# Designing a minibinder against a bacterial DUF2384 protein

The surface that this binder covers on its target, a bacterial DUF2384 domain-containing protein, spans two helices, a loop and the C-terminal tail. It mixes hydrophobic side chains with charged ones and exposed backbone. Every structure and binding outcome described here comes from computation, and none has been measured.

Target sequence: MSSQVIREILEGKKRPENYELMALTRKGLQKSAVVDVARAFGMSGEEFCRLLPISWRTIQRYQADRLMDSHLTDHLVRLVMIFAQVVDVFGTPEDAAGWLKTPILALGSAQPIEFLDTNAGIQIVKTILLRIEHGVFS

Starting binder sequence: MPSREAIEEFIEAIKRAHRSPNPERIAERVLRRIPEGARRARRIVAVAFMMGEGGEEFLRKMLEKLSEEELRELIRLLERALR

Folding the sequences together gives this model.
């Protein structure tokens, strides 16, 4: 159930309201959501979990029906939301993942994906994304 | 899908723009001439000017989504802005 909502958001087919995001975060998500989000980013579970406050090895030990706590779920939801914003700009999940791995001059030629491990980094990427969306260079 | 020749011509013009004294001003000149509703074209230009070294692979994929005519128009605008 929750995994399908996450997949729909990642594909740009659903725009969740803040109440829905709060409810998902408080309820928690199953580890399959981590796998689904990693797949959307075009990353292995090990690569993707570097963006989360949990190791891939630890998440793999969860039973399938175990709900992640609200802290971990909140991190995952934030990554889902930034990914959805990139999909909104570029049109498809495949192009969003591609752009996230593209070196950007304003980031010292680092990839946007490298910044997504912190809220501050996510805000930096959002700013760049807005510049692309509106064609603003100053 | 546009010709490989047109794709390479655009890539080379972008490299020339990056070597100019003020690439941001060149980008502004190009974007000013693209309609606000031509969102794909505007995003391609923004990506092209914002990408760092190694970003060409993604840019090529974006350019492949244009028609030959669309890409030739972007090349004309970019060359005009470079003059």
């Amino acid at each position: 159930m929750s995994s399908q909502v996450i997949r729909e958001i990642l594909e740009g087919k659903k725009r969740p309201e803040n109440y829905e995001l709060m409810a998902l975060t408080r309820k928690g998500l199953q580890k399959s959501a981590v796998v689904d989000v990693a797949r959307a980013f075009g990353m292995s579970g090990e690569e993707f979990c570097r963006l989360l406050p949990i190791s891939w090895r630890t998440i793999q030990r969860y039973q399938a029906d175990r709900l992640m706590d609200s802290h971990l779920t909140d991190h995952l939801v934030r990554l889902v939301m930034i990914f959805a914003q990139v999909v909104d700009v570029f049109g498809t999940p495949e192009d969003a993942a591609g752009w996230l791995k593209t070196p950007i001059l304003a980031l010292g030629s680092a990839q946007p994906i490298e910044f997504l491990d912190t809220n501050a980094g996510i805000q930096i990427v959002k700013t760049i994304l807005l510049r692309i969306e509106h064609g603003v260079f100053s | 899908m546009p010709s490989r020749e047109a794709i390479e011509e655009f890539i080379e013009a972008i490299k020339r723009a990056h070597r100019s004294p003020n690439p941001e001003r060149i980008a502004e000149r190009v974007l000013r001439r693209i309609p606000e509703g031509a969102r794909r074209a505007r995003r391609i230009v923004a990506v092209a000017f914002m990408m760092g070294e190694g970003g060409e692979e993604f840019l090529r994929k974006m350019l492949e989504k244009l028609s030959e005519e669309e890409l030739r128009e972007l090349i004309r605008l970019l060359e005009r802005a470079l003059r």

The target's helices present V89, F90, D95, W99 and I132, its loop runs through T102 to L105, and its tail includes G135, V136 and F137. The binder has 83 residues, so every higher number belongs to the target. Each design modifies the current lead, which at first is the starting binder.

## The target's helices and neighboring loop

What does V47I+G54S do, given that binder V47 rests against target F90 and I132 while binder G54 grazes P103? It is predicted to diminish binding greatly and is dropped. I47 keeps both partners and S54 skims T102 and P103. Salt bridges form elsewhere, but the backbone hydrogen bond from binder G52 to target P103 disappears. The binder's loop may need glycine's flexibility, though isoleucine could share the blame.

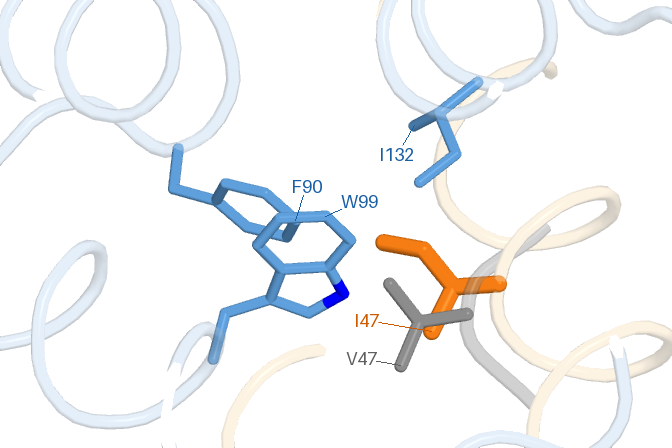
V47I beside target F90, W99 and I132, with the old side chain gray, the new one orange and target residues blue. Each close-up shows one of several predicted models, with close polar atoms joined by dashes; the discussion ignores those that don't recur across predictions.

Binder R43 hydrogen-bonds to the backbone of target V89 and lies against V89 and I132, so how does R43M+G54V fare, again changing the glycine near P103? The pair is expected to hurt. M43 contacts F90 and I132 without the hydrogen bond, and V54 presses on P103 as G52 loses its bond there. Added hydrophobic contact probably fails to repay the polar losses.

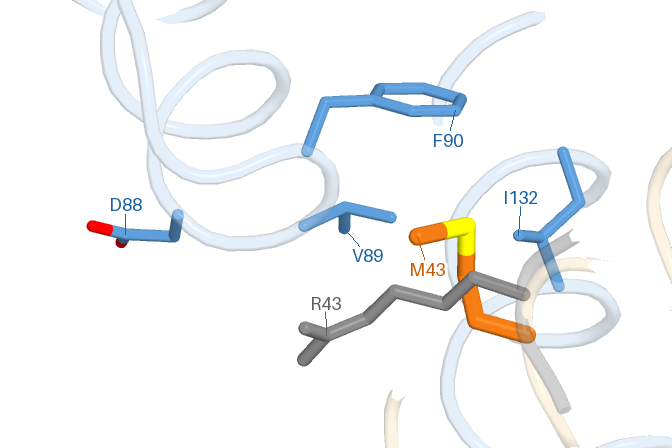
R43M beside target D88, V89, F90 and I132.

What follows from E24A+M51Q, where binder E24 leans on target F137 and M51 brushes the loop from T102 to L105? Predicted binding hardly moves, and the current lead stays. Both new residues keep the old contacts, although R43 and V47 slip off target I132. Neither original side chain seems essential.

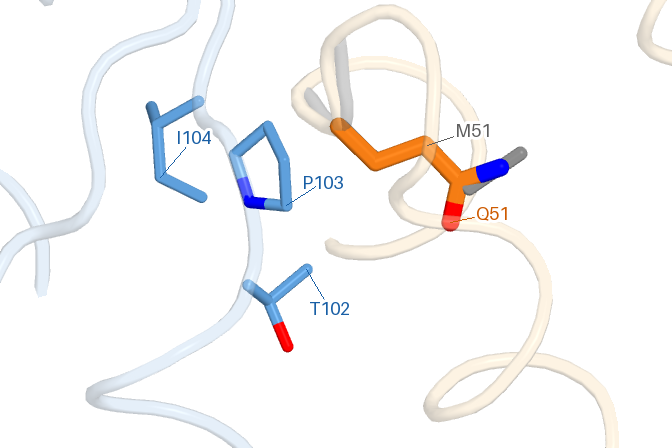
M51Q beside target T102, P103 and I104.

How about M62Q, in the binder's fourth helix, where methionine sits against target F90? This mutation is predicted to boost binding, and the design becomes the current lead. Q62 only grazes F90 and D95, so the contacts do not explain the gain. Perhaps a polar amide suits this border between an aromatic ring and an acid.

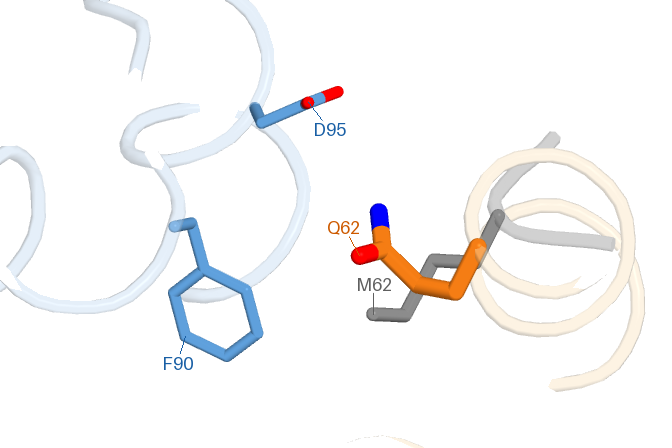
M62Q beside target F90 and D95.

## The target's tail and the patch around D95

Does reversing a charge with E24K matter where the binder's glutamate meets target F137? It is predicted to be harmless, but offers no gain and is not kept. K24 still meets F137, while R43 loses its bond to target V89. The ring probably touches the side chain's carbon stem, with little regard for charge.

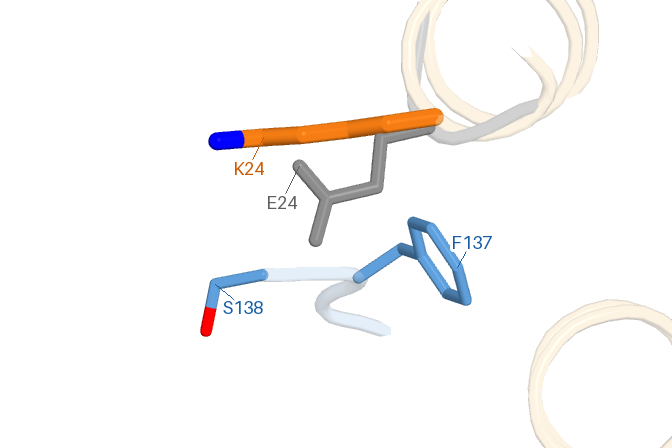
E24K beside target F137 and S138.

Binder F58 nestles among target F90, D95, G98, W99 and T102, so what comes of F58N? The result is a large predicted loss. N58 retains only T102. A small polar side chain presumably cannot fill the largely hydrophobic hollow that the ring occupies, and here a single mutation isolates the effect.

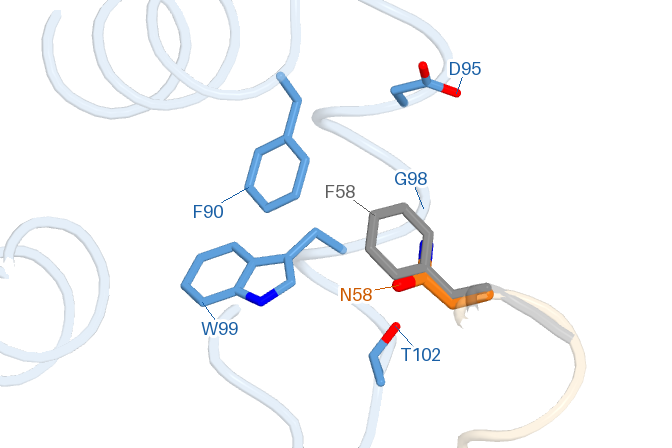
F58N among target F90, D95, G98, W99 and T102.

What if E24M+E28I makes two binder glutamates hydrophobic, the first lying on target F137 and the second just reaching it? Together they are predicted to be harmful. M24 stays on F137, while I28 has no lasting target contact. Since position 24 tolerates alanine and lysine, I28 is a plausible cause, perhaps because isoleucine suits an exposed helix less well.

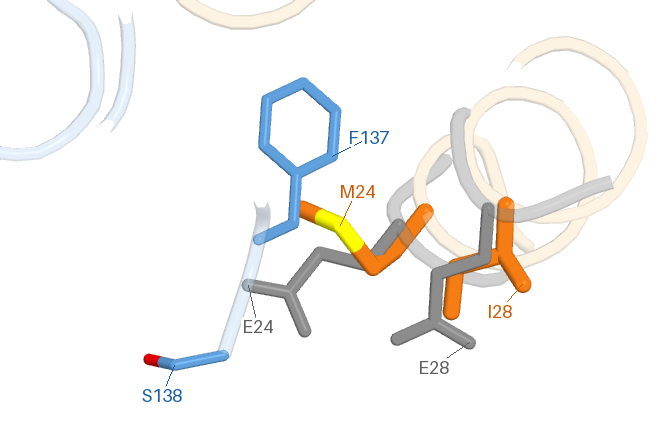
E24M+E28I beside target F137 and S138.

In the current lead, K65 forms a salt bridge with target D95 and a hydrogen bond to the F90 backbone, while G54 lies lightly against P103. Where does G54L+K65Y take the design? It is expected to hurt badly. Y65 touches and hydrogen-bonds to D95, but both of lysine's interactions are gone. L54 meets P103, and the G52 bond breaks again. Lost charge pairing and a distorted loop may both contribute.

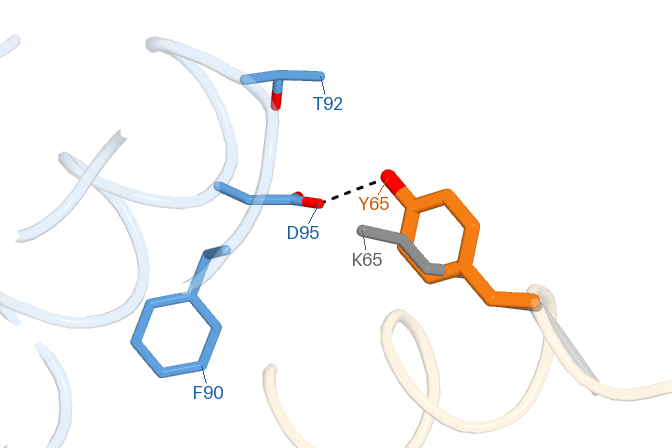
K65Y beside target F90, T92 and D95.

## The surface around target I132 and F137

What happens when R43K replaces the binder arginine that touches target V89 and I132 and bonds to the V89 backbone? Binding is predicted to stay about level, so the current lead stands. K43 keeps the hydrogen bond and the I132 contact, though binder R42 loses its bond to the backbone of target G135. Another long, positive hydrogen-bond donor apparently serves here.

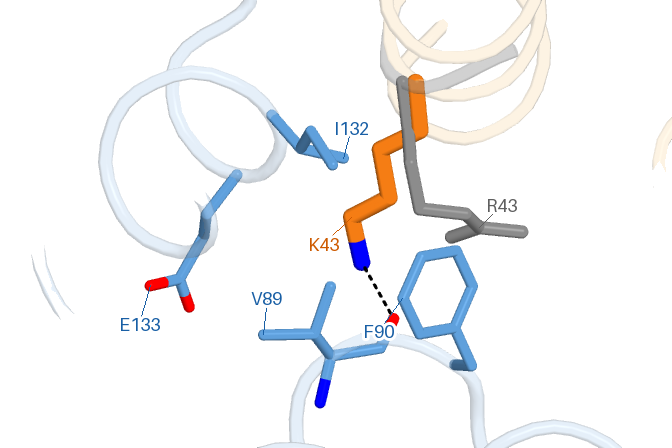
R43K beside target V89, F90, I132 and E133.

With binder F49 against target F137, and Q62 skimming F90 and D95, what is the effect of F49L+Q62S? A steep loss is predicted. L49 leaves F137 and only brushes L105, S62 makes no stable contact, and the R42 bond to G135 goes. Binder A46 now reaches F137, but probably cannot replace contact between two aromatic rings. The serine may also carry a cost.

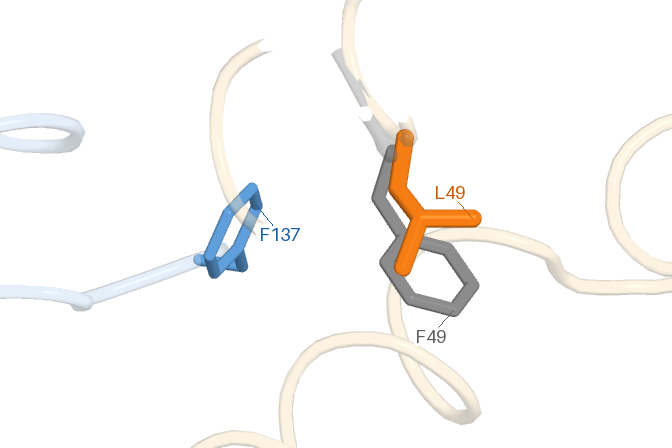
F49L beside target F137.

How does the interface respond to A46D, at a binder alanine tucked against target I132? The mutation is predicted to diminish binding. D46 makes only glancing contact with R131, I132 and G135. Binder A27 and F49 also come away from F137, and V47 from I132. A charge in this hydrophobic cluster likely unsettles its neighbors.

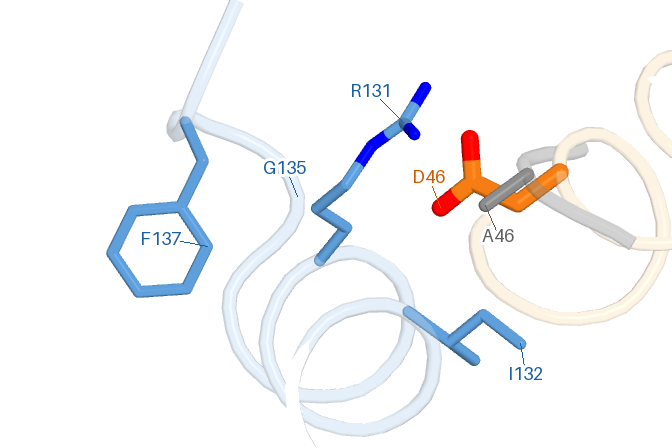
A46D beside target R131, I132, G135 and F137.

What do the aromatic rings of E24Y+R43F bring, in place of E24 on target F137 and R43 on V89 and I132? They are predicted to be very harmful. Y24 keeps F137, F43 lies against V89, I132 and E133, and binder R39 gains a salt bridge to E133. The hydrogen bond to V89 is lost, but E24K loses it harmlessly, so poorly accommodated bulk may be part of the explanation.

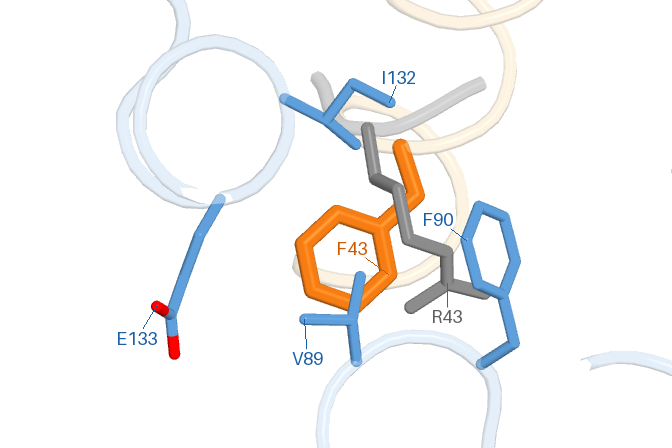
R43F beside target V89, F90, I132 and E133.

Does E28K make a difference, at a binder glutamate on the fringe of target F137? It is expected neither to help nor to hurt, and is not carried forward. K28 touches the ring just as faintly, suggesting that the sign of the charge matters little here.

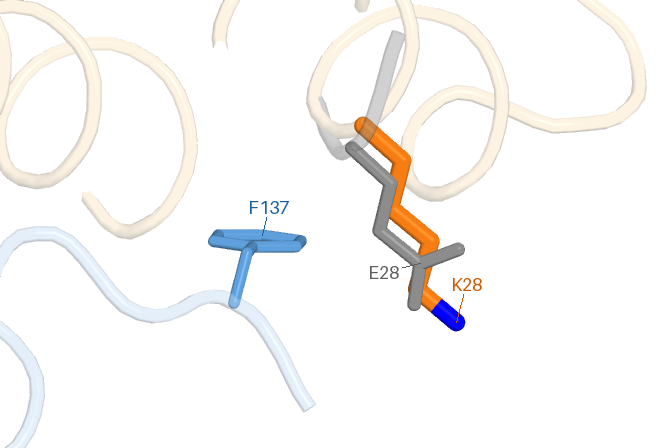
E28K beside target F137.

Binder V47 contacts target F90 and I132, and Q62 hovers by F90 and D95, so what does V47T+Q62L yield? The answer is a predicted loss. T47 merely brushes F90, W99 and I132, while L62 settles on F90. Threonine's hydroxyl may be unwelcome among hydrophobic neighbors, and leucine may undo the benefit of a polar residue at 62.

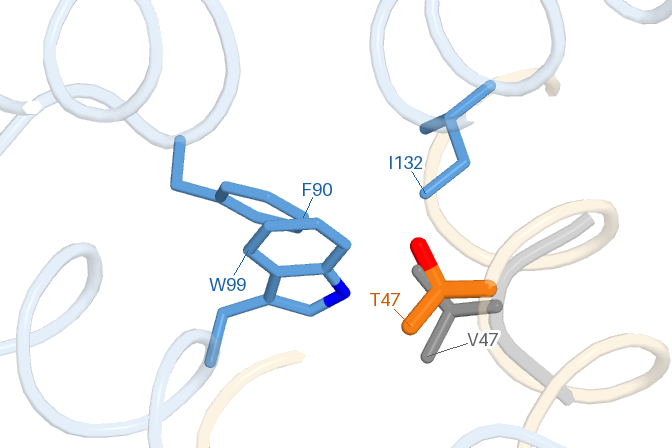
V47T beside target F90, W99 and I132.

Binder M50 lies against target R131, I132 and F137, with a backbone hydrogen bond to L105. What results when V47W+M50L changes both it and the valine on F90 and I132? The combination is expected to hurt. W47 shifts to W99, T102 and I104, and L50 keeps its side-chain partners but loses the L105 bond. The R42 and G52 bonds also vanish, despite new salt bridges to E133. The bulky tryptophan may push the target's loop away.

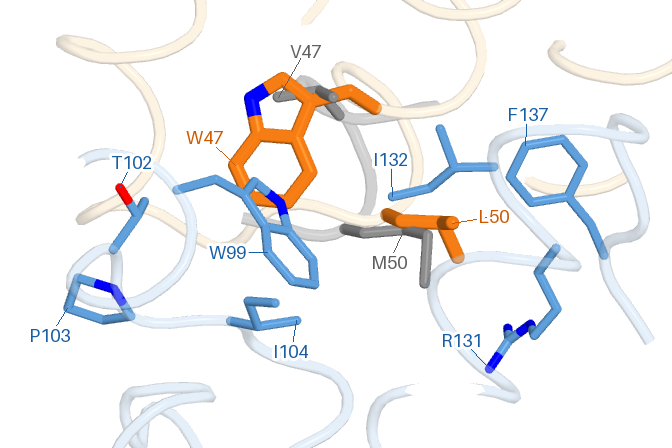
V47W+M50L among target W99, T102, P103, I104, R131, I132 and F137.

What about A46V+M50Q, changing the alanine on target I132 and that same methionine by R131, I132 and F137? This pair is predicted to be helpful and joins the current lead. V46 reaches G135 and V136 as well as I132, and binder L31 gains contact with V136. Q50 gives up R131 but keeps I132, F137 and the L105 bond. Valine plausibly fills spare room beside the tail, though neither mutation is tested alone.

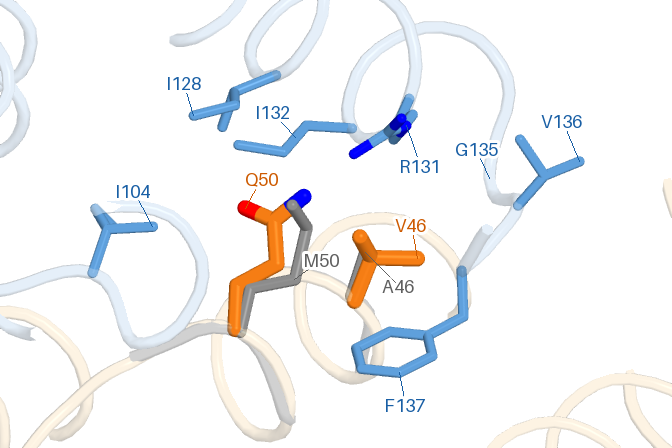
A46V+M50Q among target I104, I128, R131, I132, G135, V136 and F137.

## The whole interface

The best design overall carries A46V+M50Q+M62Q. It shows a large predicted gain over the start, and its interface is modelled with confidence.

Final binder sequence: MPSREAIEEFIEAIKRAHRSPNPERIAERVLRRIPEGARRARRIVVVAFQMGEGGEEFLRKQLEKLSEEELRELIRLLERALR

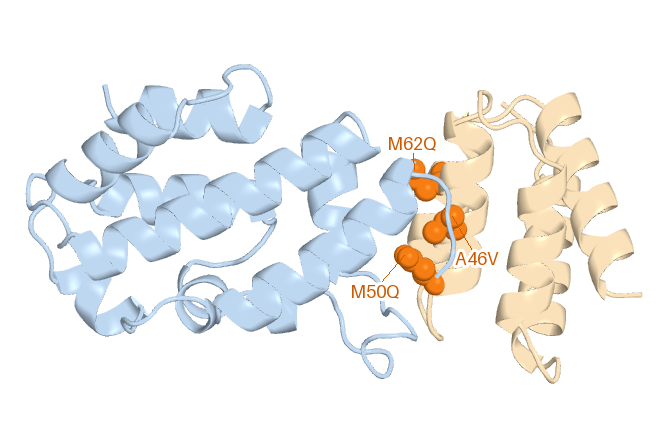
The final complex, with the target pale blue, the binder pale orange and side chains that differ from the start as orange spheres.

The predictions favor a binder with a closely fitted hydrophobic center. Aromatic F58 fills the hollow by target F90 and W99, and aromatic F49 meets F137. Compact valines at 46 and 47 cover I132 and its neighbors. The evidence for F58 is direct, whereas that for F49 and the valines comes from paired mutations.

Around this center, the favored pattern is more polar. It has a long, positive side chain at 43 for the backbone of target V89, lysine at 65 for D95, and glutamine at 62 beside F90. Binder Q50 and G52 pair with the backbone of the target's loop, and glycine looks safest at 54, since every design replacing it loses the G52 bond.

Binder positions 24, 28 and 51 tolerate some substitutions without a predicted benefit. The predictions argue against a negative charge at 46 or a small polar residue at 58 and, less directly, against aromatic bulk at 43 or 65 and a larger or more polar side chain at 47.